Q: The target is Protein YoqH from Bacillales: MKQLVLSLLLFGSVIFSPMQTKAASSVTVPCSLILKPVDSGYPNAMGAALVYKVKLTPSFPRTSISIHALHLPKPSSFGDYDRFEGFAFIPNVISWRFPLYPTPETDGPTWAGRLDSITAELENVQIQVRLSNVKTGKLGPVILANSINYCK

The starting minibinder is: QNFSEKELDNIQEQLYFSIEYFPPDLSDDERVEKFIELFKFATGVKPSKDEERQLKKDFRQLLKWKREQ

Predicted starting complex, target first:
């Protein structure tokens, strides 16, 4: 009798075991984030990131991150840098980088770009605008940042 | 799930930068194993043994090419 009761409890436990759900991002998309300057030395710098799901191919949805950044300091004032990049990462796990492109203004352009190919679920992603160098691929200082967790 | 050749190239490049950005100095064998781990994490796909072998081979060629730049 004790072993039969134990066997029934084991089968009952299996039936009521928590469903293994894929770790769904607690992030709600579409979402718009303010990208804020990381230093008081950039008083006019500001940006936005739009995060949402896209289905640009027949396979499966991807996450798009696009960035629009304004009044960024000149890249050359930070050393051997000549552009800005979007940079999204989960600390010590994975990162994504993508170029930003300037508008035609010769002084004070707006910088914008996007990445449409993120396949991982987003949680604890940091989003940044950083300096970089086209030729060397070197990433430089962070100018704007925010956490995707503000889309919760 | 199927990836086009262009999609695989883009994933490969992004994961190369991820490996070079975060971890300490790694051997090529360690980088190849990390690449497979991150590929599964990022895509949610579990490659077959043959697909994994081909992915490792292709990534090892990328590492060699990057050193020769």
């Amino acid at each position: 009798m004790k072993q039969l009761v134990l066997s029934l409890l084991l089968f009952g436990s299996v039936i009521f075991s928590p469903m293994q759900t894929k770790a769904a991002s607690s992030v709600t998309v579409p979402c718009s984030l303010i990208l804020k300057p990381v230093d008081s030395g950039y008083p006019n710098a500001m940006g936005a990131a739009l995060v949402y799901k896209v289905k640009l191919t027949p396979s499966f949805p991807r996450t798009s991150i696009s960035i629009h950044a304004l009044h960024l300091p000149k890249p050359s004032s930070f050393g051997d840098y000549d552009r800005f990049e979007g940079f999204a990462f989960i600390p010590n796990v994975i990162s994504w980088r993508f170029p930003l492109y300037p508008t035609p203004e010769t002084d004070g352009p707006t910088w914008a770009g996007r990445l449409d190919s993120i396949t991982a679920e987003l949680e604890n992603v940091q989003i940044q605008v950083r300096l970089s160098n086209v030729k060397t691929g070197k990433l430089g200082p962070v100018i704007l940042a925010n956490s995707i967790n503000y889309c919760k | 799930q199927n990836f086009s050749e262009k999609e695989l190239d883009n994933i490969q490049e992004q994961l190369y930068f991820s490996i070079e950005y975060f971890p300490p100095d790694l051997s090529d064998d360690e980088r190849v194993e990390k690449f497979i781990e991150l590929f599964k994490f990022a895509t949610g796909v579990k490659p077959s043994k043959d697909e994994e072998r081909q992915l490792k081979k292709d990534f090892r060629q990328l590492l060699k090419w990057k050193r020769e730049q």

A: All structures and effects discussed here are model predictions, untested by experiment.

Q: The first mutant is Gln14Ile. Binder Gln14, in helix 1, rests against target Trp96 and hydrogen-bonds to the backbone of target Arg97. I only want swaps that improve binding. Does this qualify?

A: It doesn't; predicted binding goes down, so the starting design remains the parent sequence, the best so far. No reliable pose emerges. Isoleucine's side chain cannot hydrogen-bond, which may explain the loss.

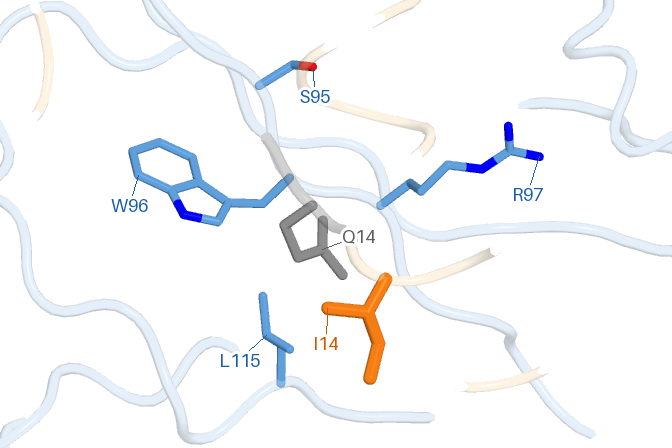
Gln14Ile near target Trp96 and Arg97, with the old side chain gray, the new one orange and target residues blue. Dashes in these pictures mark polar contacts in a single prediction; the text counts only contacts that most of the models share.

Q: Binder Phe17, in helix 1, lies against target Arg97. Does Phe17Met improve affinity?

A: No, predicted affinity drops, and the binder's placement is uncertain. A flat ring probably covers the arginine better than flexible methionine does.

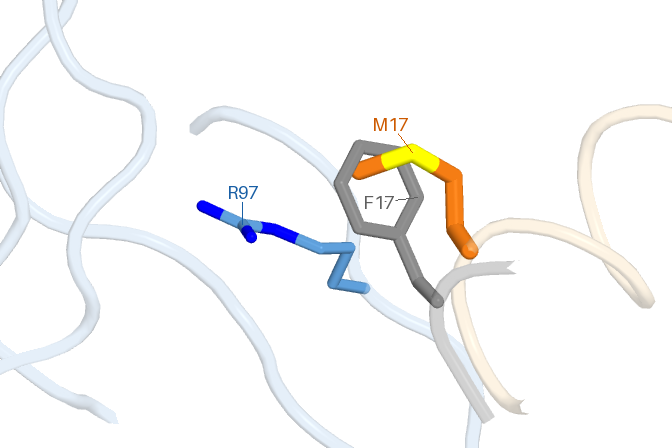
Phe17Met beside target Arg97.

Q: Binder Ala42, in helix 2, hydrogen-bonds through its backbone to target Thr119 and Ala120. If the binder carried Ala42Leu, would binding get stronger?

A: No, it is expected to weaken instead, with no dependable pose. Backbone bonds need a close approach, which a larger side chain may obstruct.

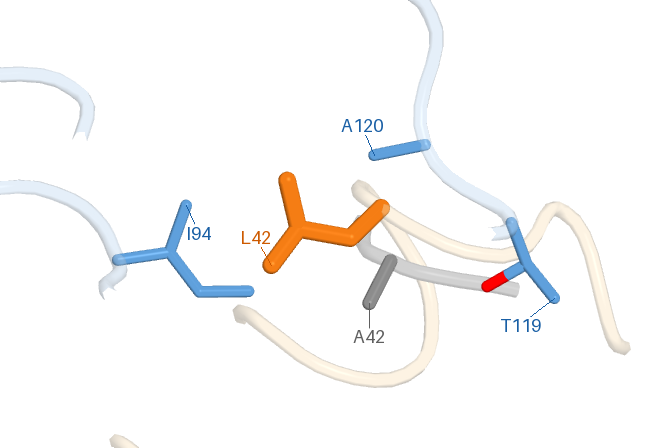
Ala42Leu near target Ile94, Thr119 and Ala120.

Q: Binder Tyr21, in helix 1, touches target Phe87 and Leu139 and hydrogen-bonds to target Arg130. Which way does binding move with Tyr21Glu?

A: Downward: modelled binding deteriorates. The new contacts are uncertain, but charged glutamate seems a poor substitute for a ring against two hydrophobic residues.

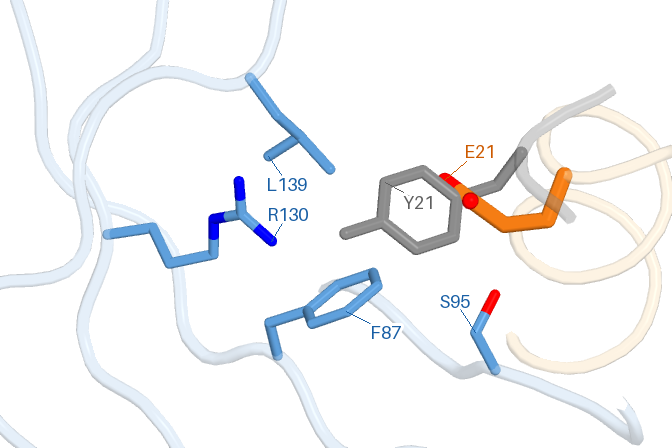
Tyr21Glu among target Phe87, Arg130 and Leu139.

Q: Binder Phe3, in the opening loop, touches target Phe60, and binder Glu7, in helix 1, forms a salt bridge with target Arg62. Is binding enhanced by Phe3Met with Glu7Asn?

A: No, it is predicted to diminish, and no clear pose results. An aromatic contact and a charge pair are removed together, so either could be responsible.

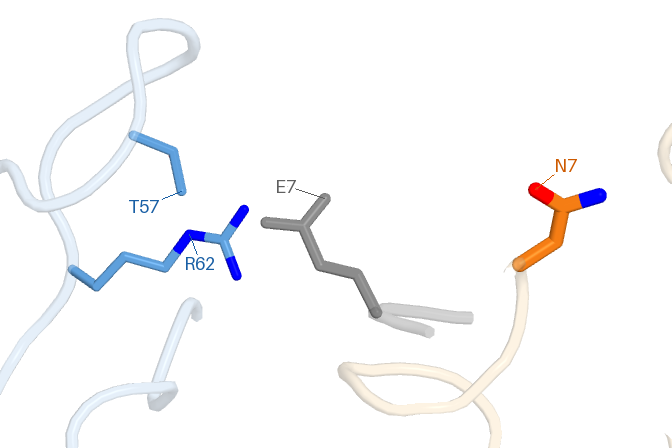
Glu7Asn near target Thr57 and Arg62.

Q: Binder Gln1, at the tip of the opening loop, also touches target Phe60. Does Gln1Ser qualify as an improvement?

A: It qualifies; predicted binding goes up sharply, and this mutant becomes the parent sequence. Ser1 makes no lasting target contact, and the binder repositions. A smaller residue may allow a better fit, though the contacts don't explain the gain.

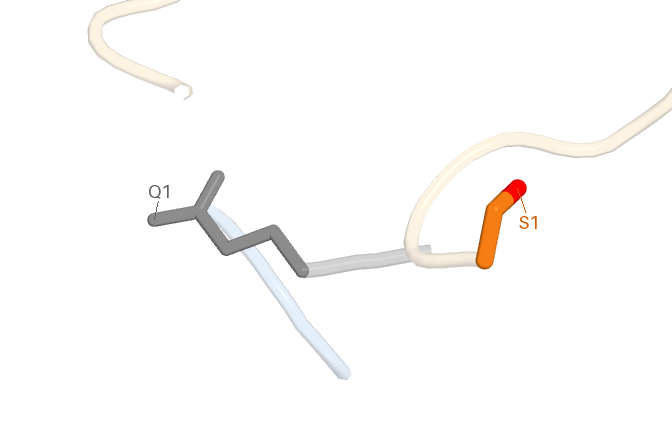
Gln1Ser, with no target residue near enough to be drawn.

Q: Binder Pro23, in the loop after helix 1, has no consistent target contact. Does Pro23Phe improve affinity?

A: Yes, computed affinity improves greatly, and the swap joins the parent sequence. Phe23 only grazes target Asn92 and Val93, but the pose changes. Binder Ser18 gains a hydrogen bond to target Ser95, while it and binder Phe22 stop packing against that residue. Replacing rigid proline may let the loop and helix settle differently.

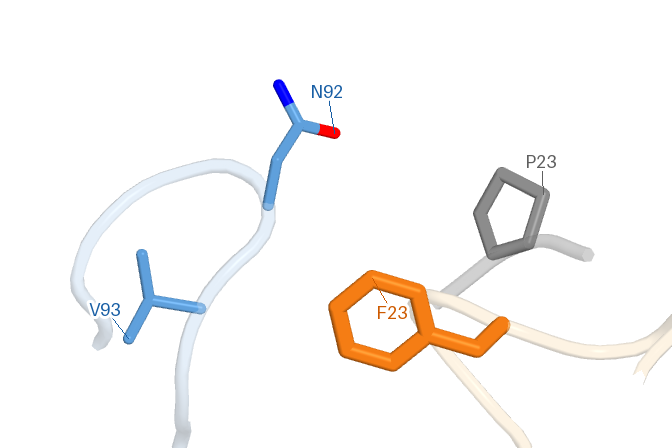
Pro23Phe beside target Asn92 and Val93.

Q: Binder Phe3 touches target Phe60. Binder Ser18, in helix 1, touches target Ile94 and hydrogen-bonds to Ser95, and binder Leu38, in helix 2, meets target Val93. Would Phe3Leu, Ser18Asn and Leu38Glu together strengthen binding?

A: No, predicted binding weakens severely, leaving no trustworthy pose. A charge beside hydrophobic Val93, crowding at Ser95 or the missing ring could each contribute.

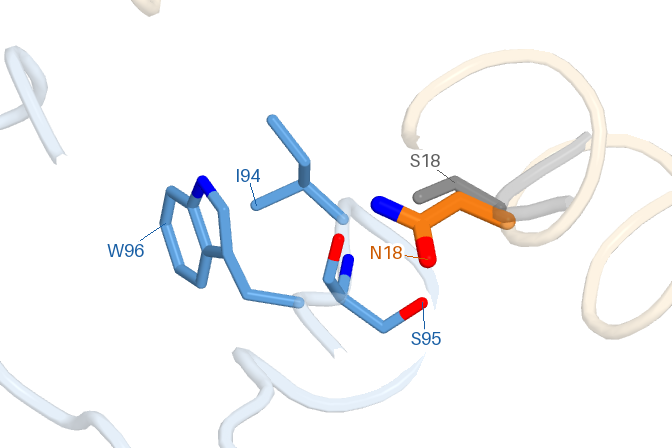
Ser18Asn near target Ile94, Ser95 and Trp96.

Q: Binder Tyr21 now touches target Phe87 and hydrogen-bonds to target Arg130. In which direction does Tyr21Asp move binding?

A: Downward, in the prediction. Asp21 still touches Phe87 and adds a hydrogen bond to target Ser95 and a salt bridge to target Arg97. The Arg130 bond goes, as does one between binder Asn10 and target Ser117. As with glutamate, an acid apparently cannot replace what tyrosine provides.

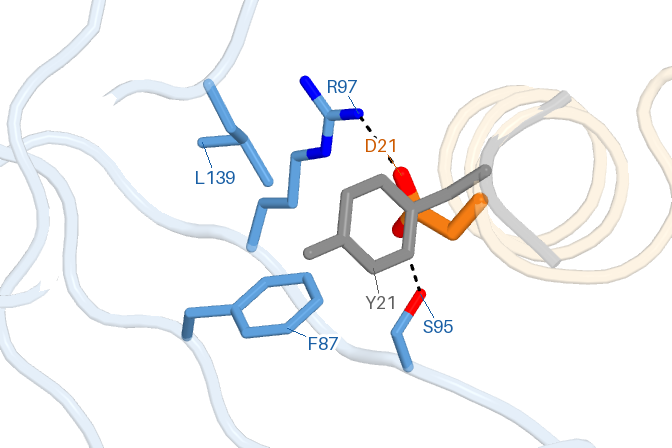
Tyr21Asp among target Phe87, Ser95 and Arg97.

Q: With binder Phe3 against target Phe60 and binder Leu38 against target Val93, is binding enhanced by Phe3Ala plus Leu38Phe?

A: No, it is greatly diminished in the model, and the binder cannot be placed reliably. Losing the ring at position 3 and adding bulk at 38 are both plausible causes.

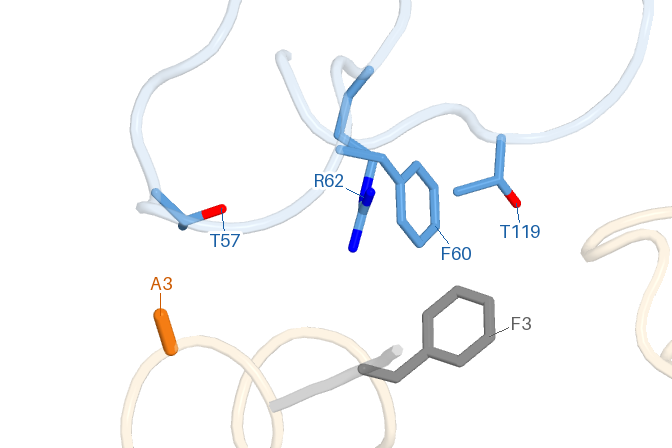
Phe3Ala near target Phe60, Arg62 and Thr119.

Q: Binder Asn2, in the opening loop, touches target Phe60, and its backbone hydrogen-bonds to target Arg62. Does Asn2Ile make the cut?

A: It doesn't; predicted binding is flat, so Asn2 stays. Ile2 keeps both contacts and adds a backbone bond to target Ser59. Because these bonds use the main chain, the side chain may matter little.

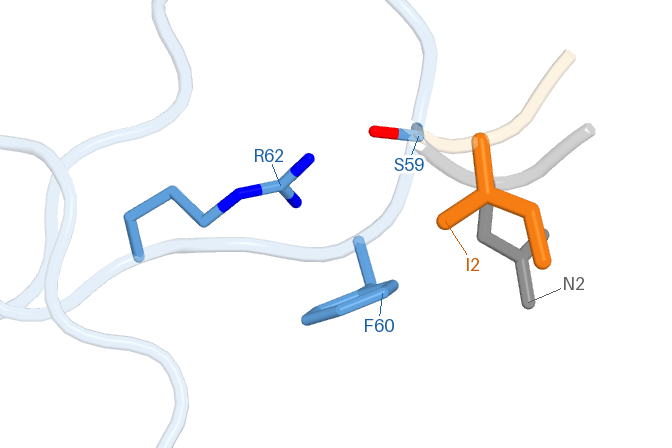
Asn2Ile beside target Ser59, Phe60 and Arg62.

Q: In binder helix 1, Gln12 has no stable target contact, while Ser18 touches target Ile94 and bonds to the backbone and side chain of Ser95. Do Gln12Phe and Ser18Thr improve affinity?

A: Yes, predicted affinity improves, and both enter the parent sequence. Phe12 reaches target Leu9, and Thr18 keeps serine's contacts, although binder Phe22 leaves target Val93. Extra hydrophobic surface with the hydroxyl preserved may help, but neither swap can be credited alone.

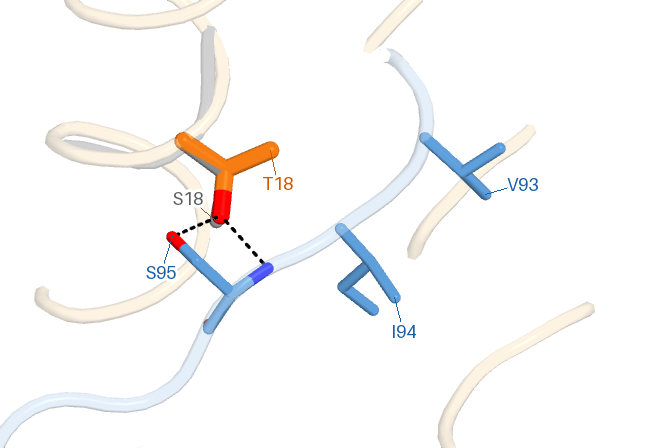
Ser18Thr beside target Val93, Ile94 and Ser95.

Q: Binder Leu15, in helix 1, touches target Ile94. Ile11 in that helix and Ser27 in the following loop lack regular target partners. If the binder carried Ile11Met, Leu15Tyr and Ser27Asp, would binding get stronger?

A: Yes, it is expected to, and all three are carried forward. Tyr15 keeps Ile94 and both packs against and hydrogen-bonds to target Trp96. Binder Leu38 gains contact with Ile94 as binder Phe22 loses it. Met11 and Asp27 find no steady partners, so tyrosine is the likeliest contributor, though it is not tested alone.

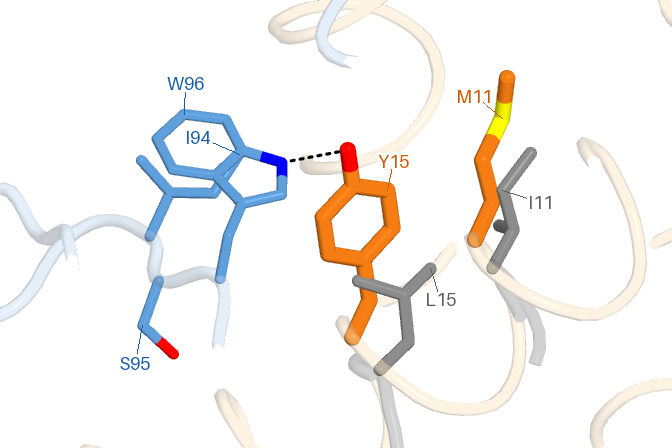
Leu15Tyr and Ile11Met with target Ile94, Ser95 and Trp96.

Q: Binder Ala42 still bonds through its backbone to target Thr119 and Ala120. On this parent sequence, which way does Ala42Leu move binding?

A: Steeply downward, by prediction. Leu42 touches target Ile94 but loses both backbone bonds, and binder Tyr15, Leu38 and Phe41 each lose a contact. Both leucine mutants suggest that this spot needs a small residue.

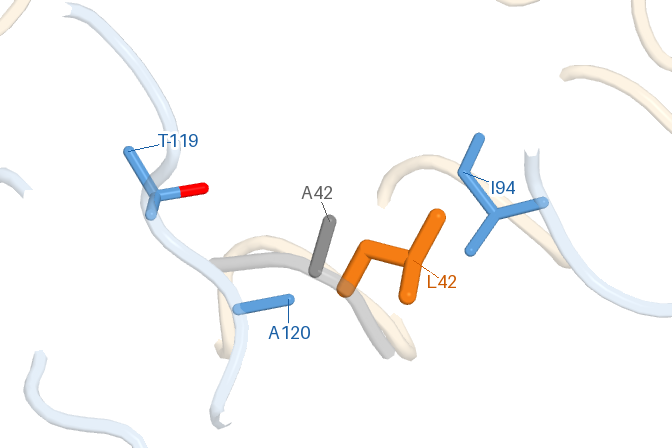
Ala42Leu with target Ile94, Thr119 and Ala120.

Q: Binder Trp65, in helix 3, lies against target Met1 and Lys2. Is binding enhanced by Trp65His?

A: No, computed binding is essentially unaltered. His65 holds no steady contact, the pose moves, and binder Leu62 leaves target Leu4. These contacts with the start of the target chain seem to contribute little.

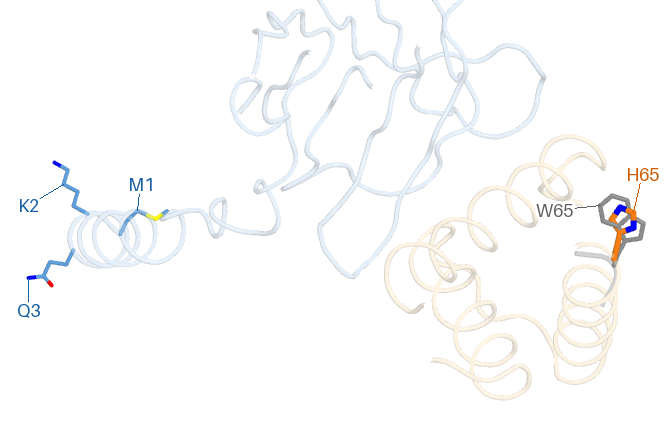
Trp65His near target Met1, Lys2 and Gln3.

Q: Trp65Glu replaces that same ring, beside target Met1 and Lys2, with an acid. Does it qualify?

A: It doesn't; predicted binding is flat, and Trp65 stays. Glu65 has no lasting partner, and the shifted binder loses the contacts of its Leu62 with target Leu4 and its Glu51 with target Phe16. Position 65 appears tolerant.

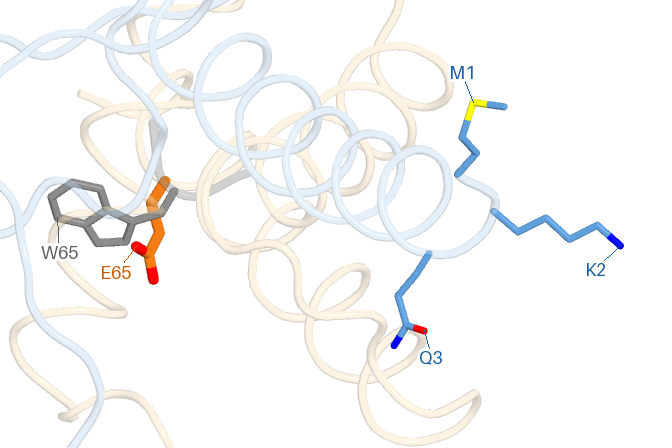
Trp65Glu near target Met1, Lys2 and Gln3.

Q: Binder Tyr15 engages target Ile94 and Trp96. Binder Phe41, in helix 2, covers target Val93 and Ile94, and binder Val45, in the next loop, touches target Phe16. Do Tyr15Leu, Phe41Lys and Val45Ile improve affinity?

A: No, modelled affinity drops heavily, and the pose changes. Leu15 keeps only Ile94, Lys41 just brushes Val93, and Ile45 skims target Ser17. Stripping two rings from a hydrophobic patch and adding a charge is a likely cause, though the swaps' effects can't be separated.

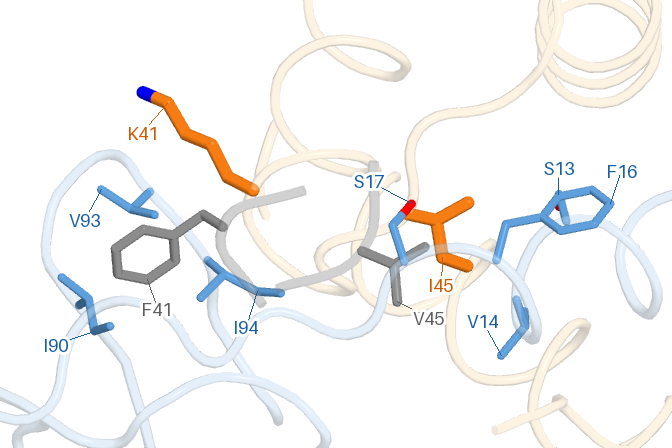
Val45Ile and Phe41Lys with target Phe16, Ser17, Val93 and Ile94.

Q: Binder Thr43, in helix 2, lightly contacts target Gln20 and Thr119. Would Thr43Trp make binding stronger?

A: No, it is predicted to weaken. Trp43 reaches target Phe60, but the binder moves, and its Tyr15, Glu51 and Trp65 lose packing against target Trp96, Phe16 and Lys2, respectively. The large ring may gain its contact at the expense of the wider fit.

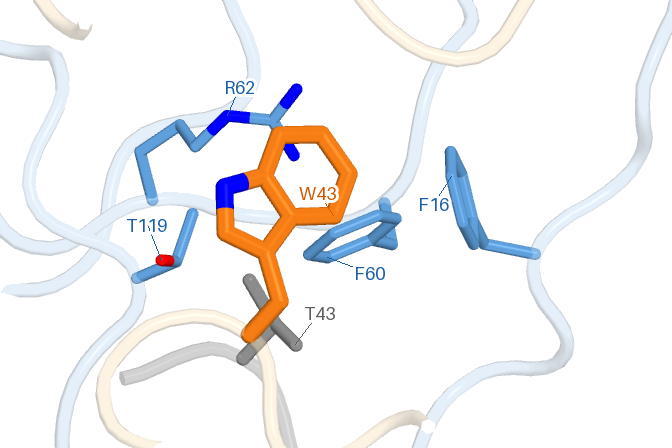
Thr43Trp among target Phe16, Phe60 and Thr119.

Q: Binder Tyr15 meets target Ile94 and Trp96, and binder Phe17 meets target Phe87, Arg97 and Leu139. Binder Tyr21 touches target Phe87 and bonds to Arg130. Is binding enhanced by Tyr15Leu, Phe17Asn and Tyr21Phe?

A: No, predicted binding is diminished. Leu15 retains only Ile94 and Asn17 only Arg97, while Phe21 touches Phe87 and Leu139 without the Arg130 bond. Lost hydroxyls and reduced aromatic packing may both count.

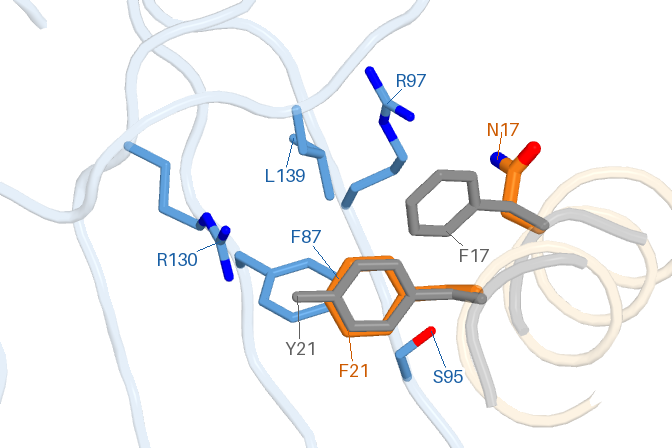
Phe17Asn and Tyr21Phe with target Phe87, Arg97, Arg130 and Leu139.

Q: Which design is best overall?

A: The one carrying Gln1Ser, Ile11Met, Gln12Phe, Leu15Tyr, Ser18Thr, Pro23Phe and Ser27Asp. Its interface is modelled with confidence, and its predicted binding is far better than the starting design's.

Its sequence is: SNFSEKELDNMFEQYYFTIEYFFPDLDDDERVEKFIELFKFATGVKPSKDEERQLKKDFRQLLKWKREQ

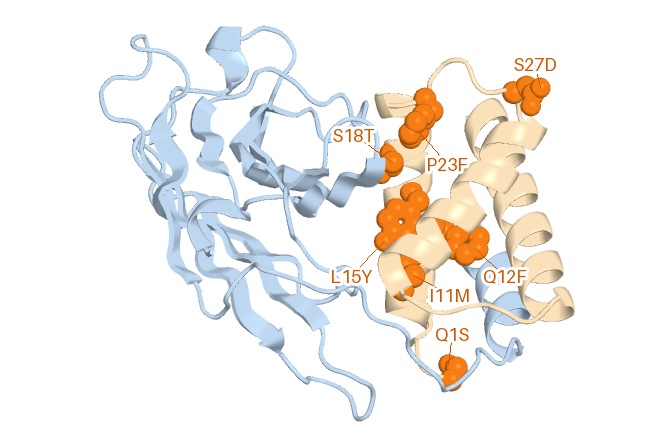
The final complex, with the target pale blue, the binder pale orange and side chains that differ from the start as orange spheres.

Q: What does this target want from a binder?

A: The predictions favor a helix laid along the target strand from Ile94 to Arg97, combining packing with hydrogen bonds. On the binder, that means an amide at position 14 and aromatic rings at 17 and 21, with the Tyr21 hydroxyl reaching target Arg130. Tyrosine at 15 and a small hydroxyl residue at 18 also fit, though their support comes from combined swaps.

In binder helix 2, they favor a small residue at 42, whose backbone can reach target Thr119 and Ala120. Combined swaps also suggest keeping hydrophobic Leu38 and Phe41 over the target's Val93 and Ile94 patch, Phe3 against target Phe60, and Glu7 paired with target Arg62. Serine at binder position 1 and phenylalanine at 23 are strongly favored despite little direct contact, while positions 2 and 65 tolerate the swaps tried.

The predictions argue against acids at 21, bulk at 42 or 43, and trading the central aromatic rings for smaller or charged side chains, even when a new contact appears in return.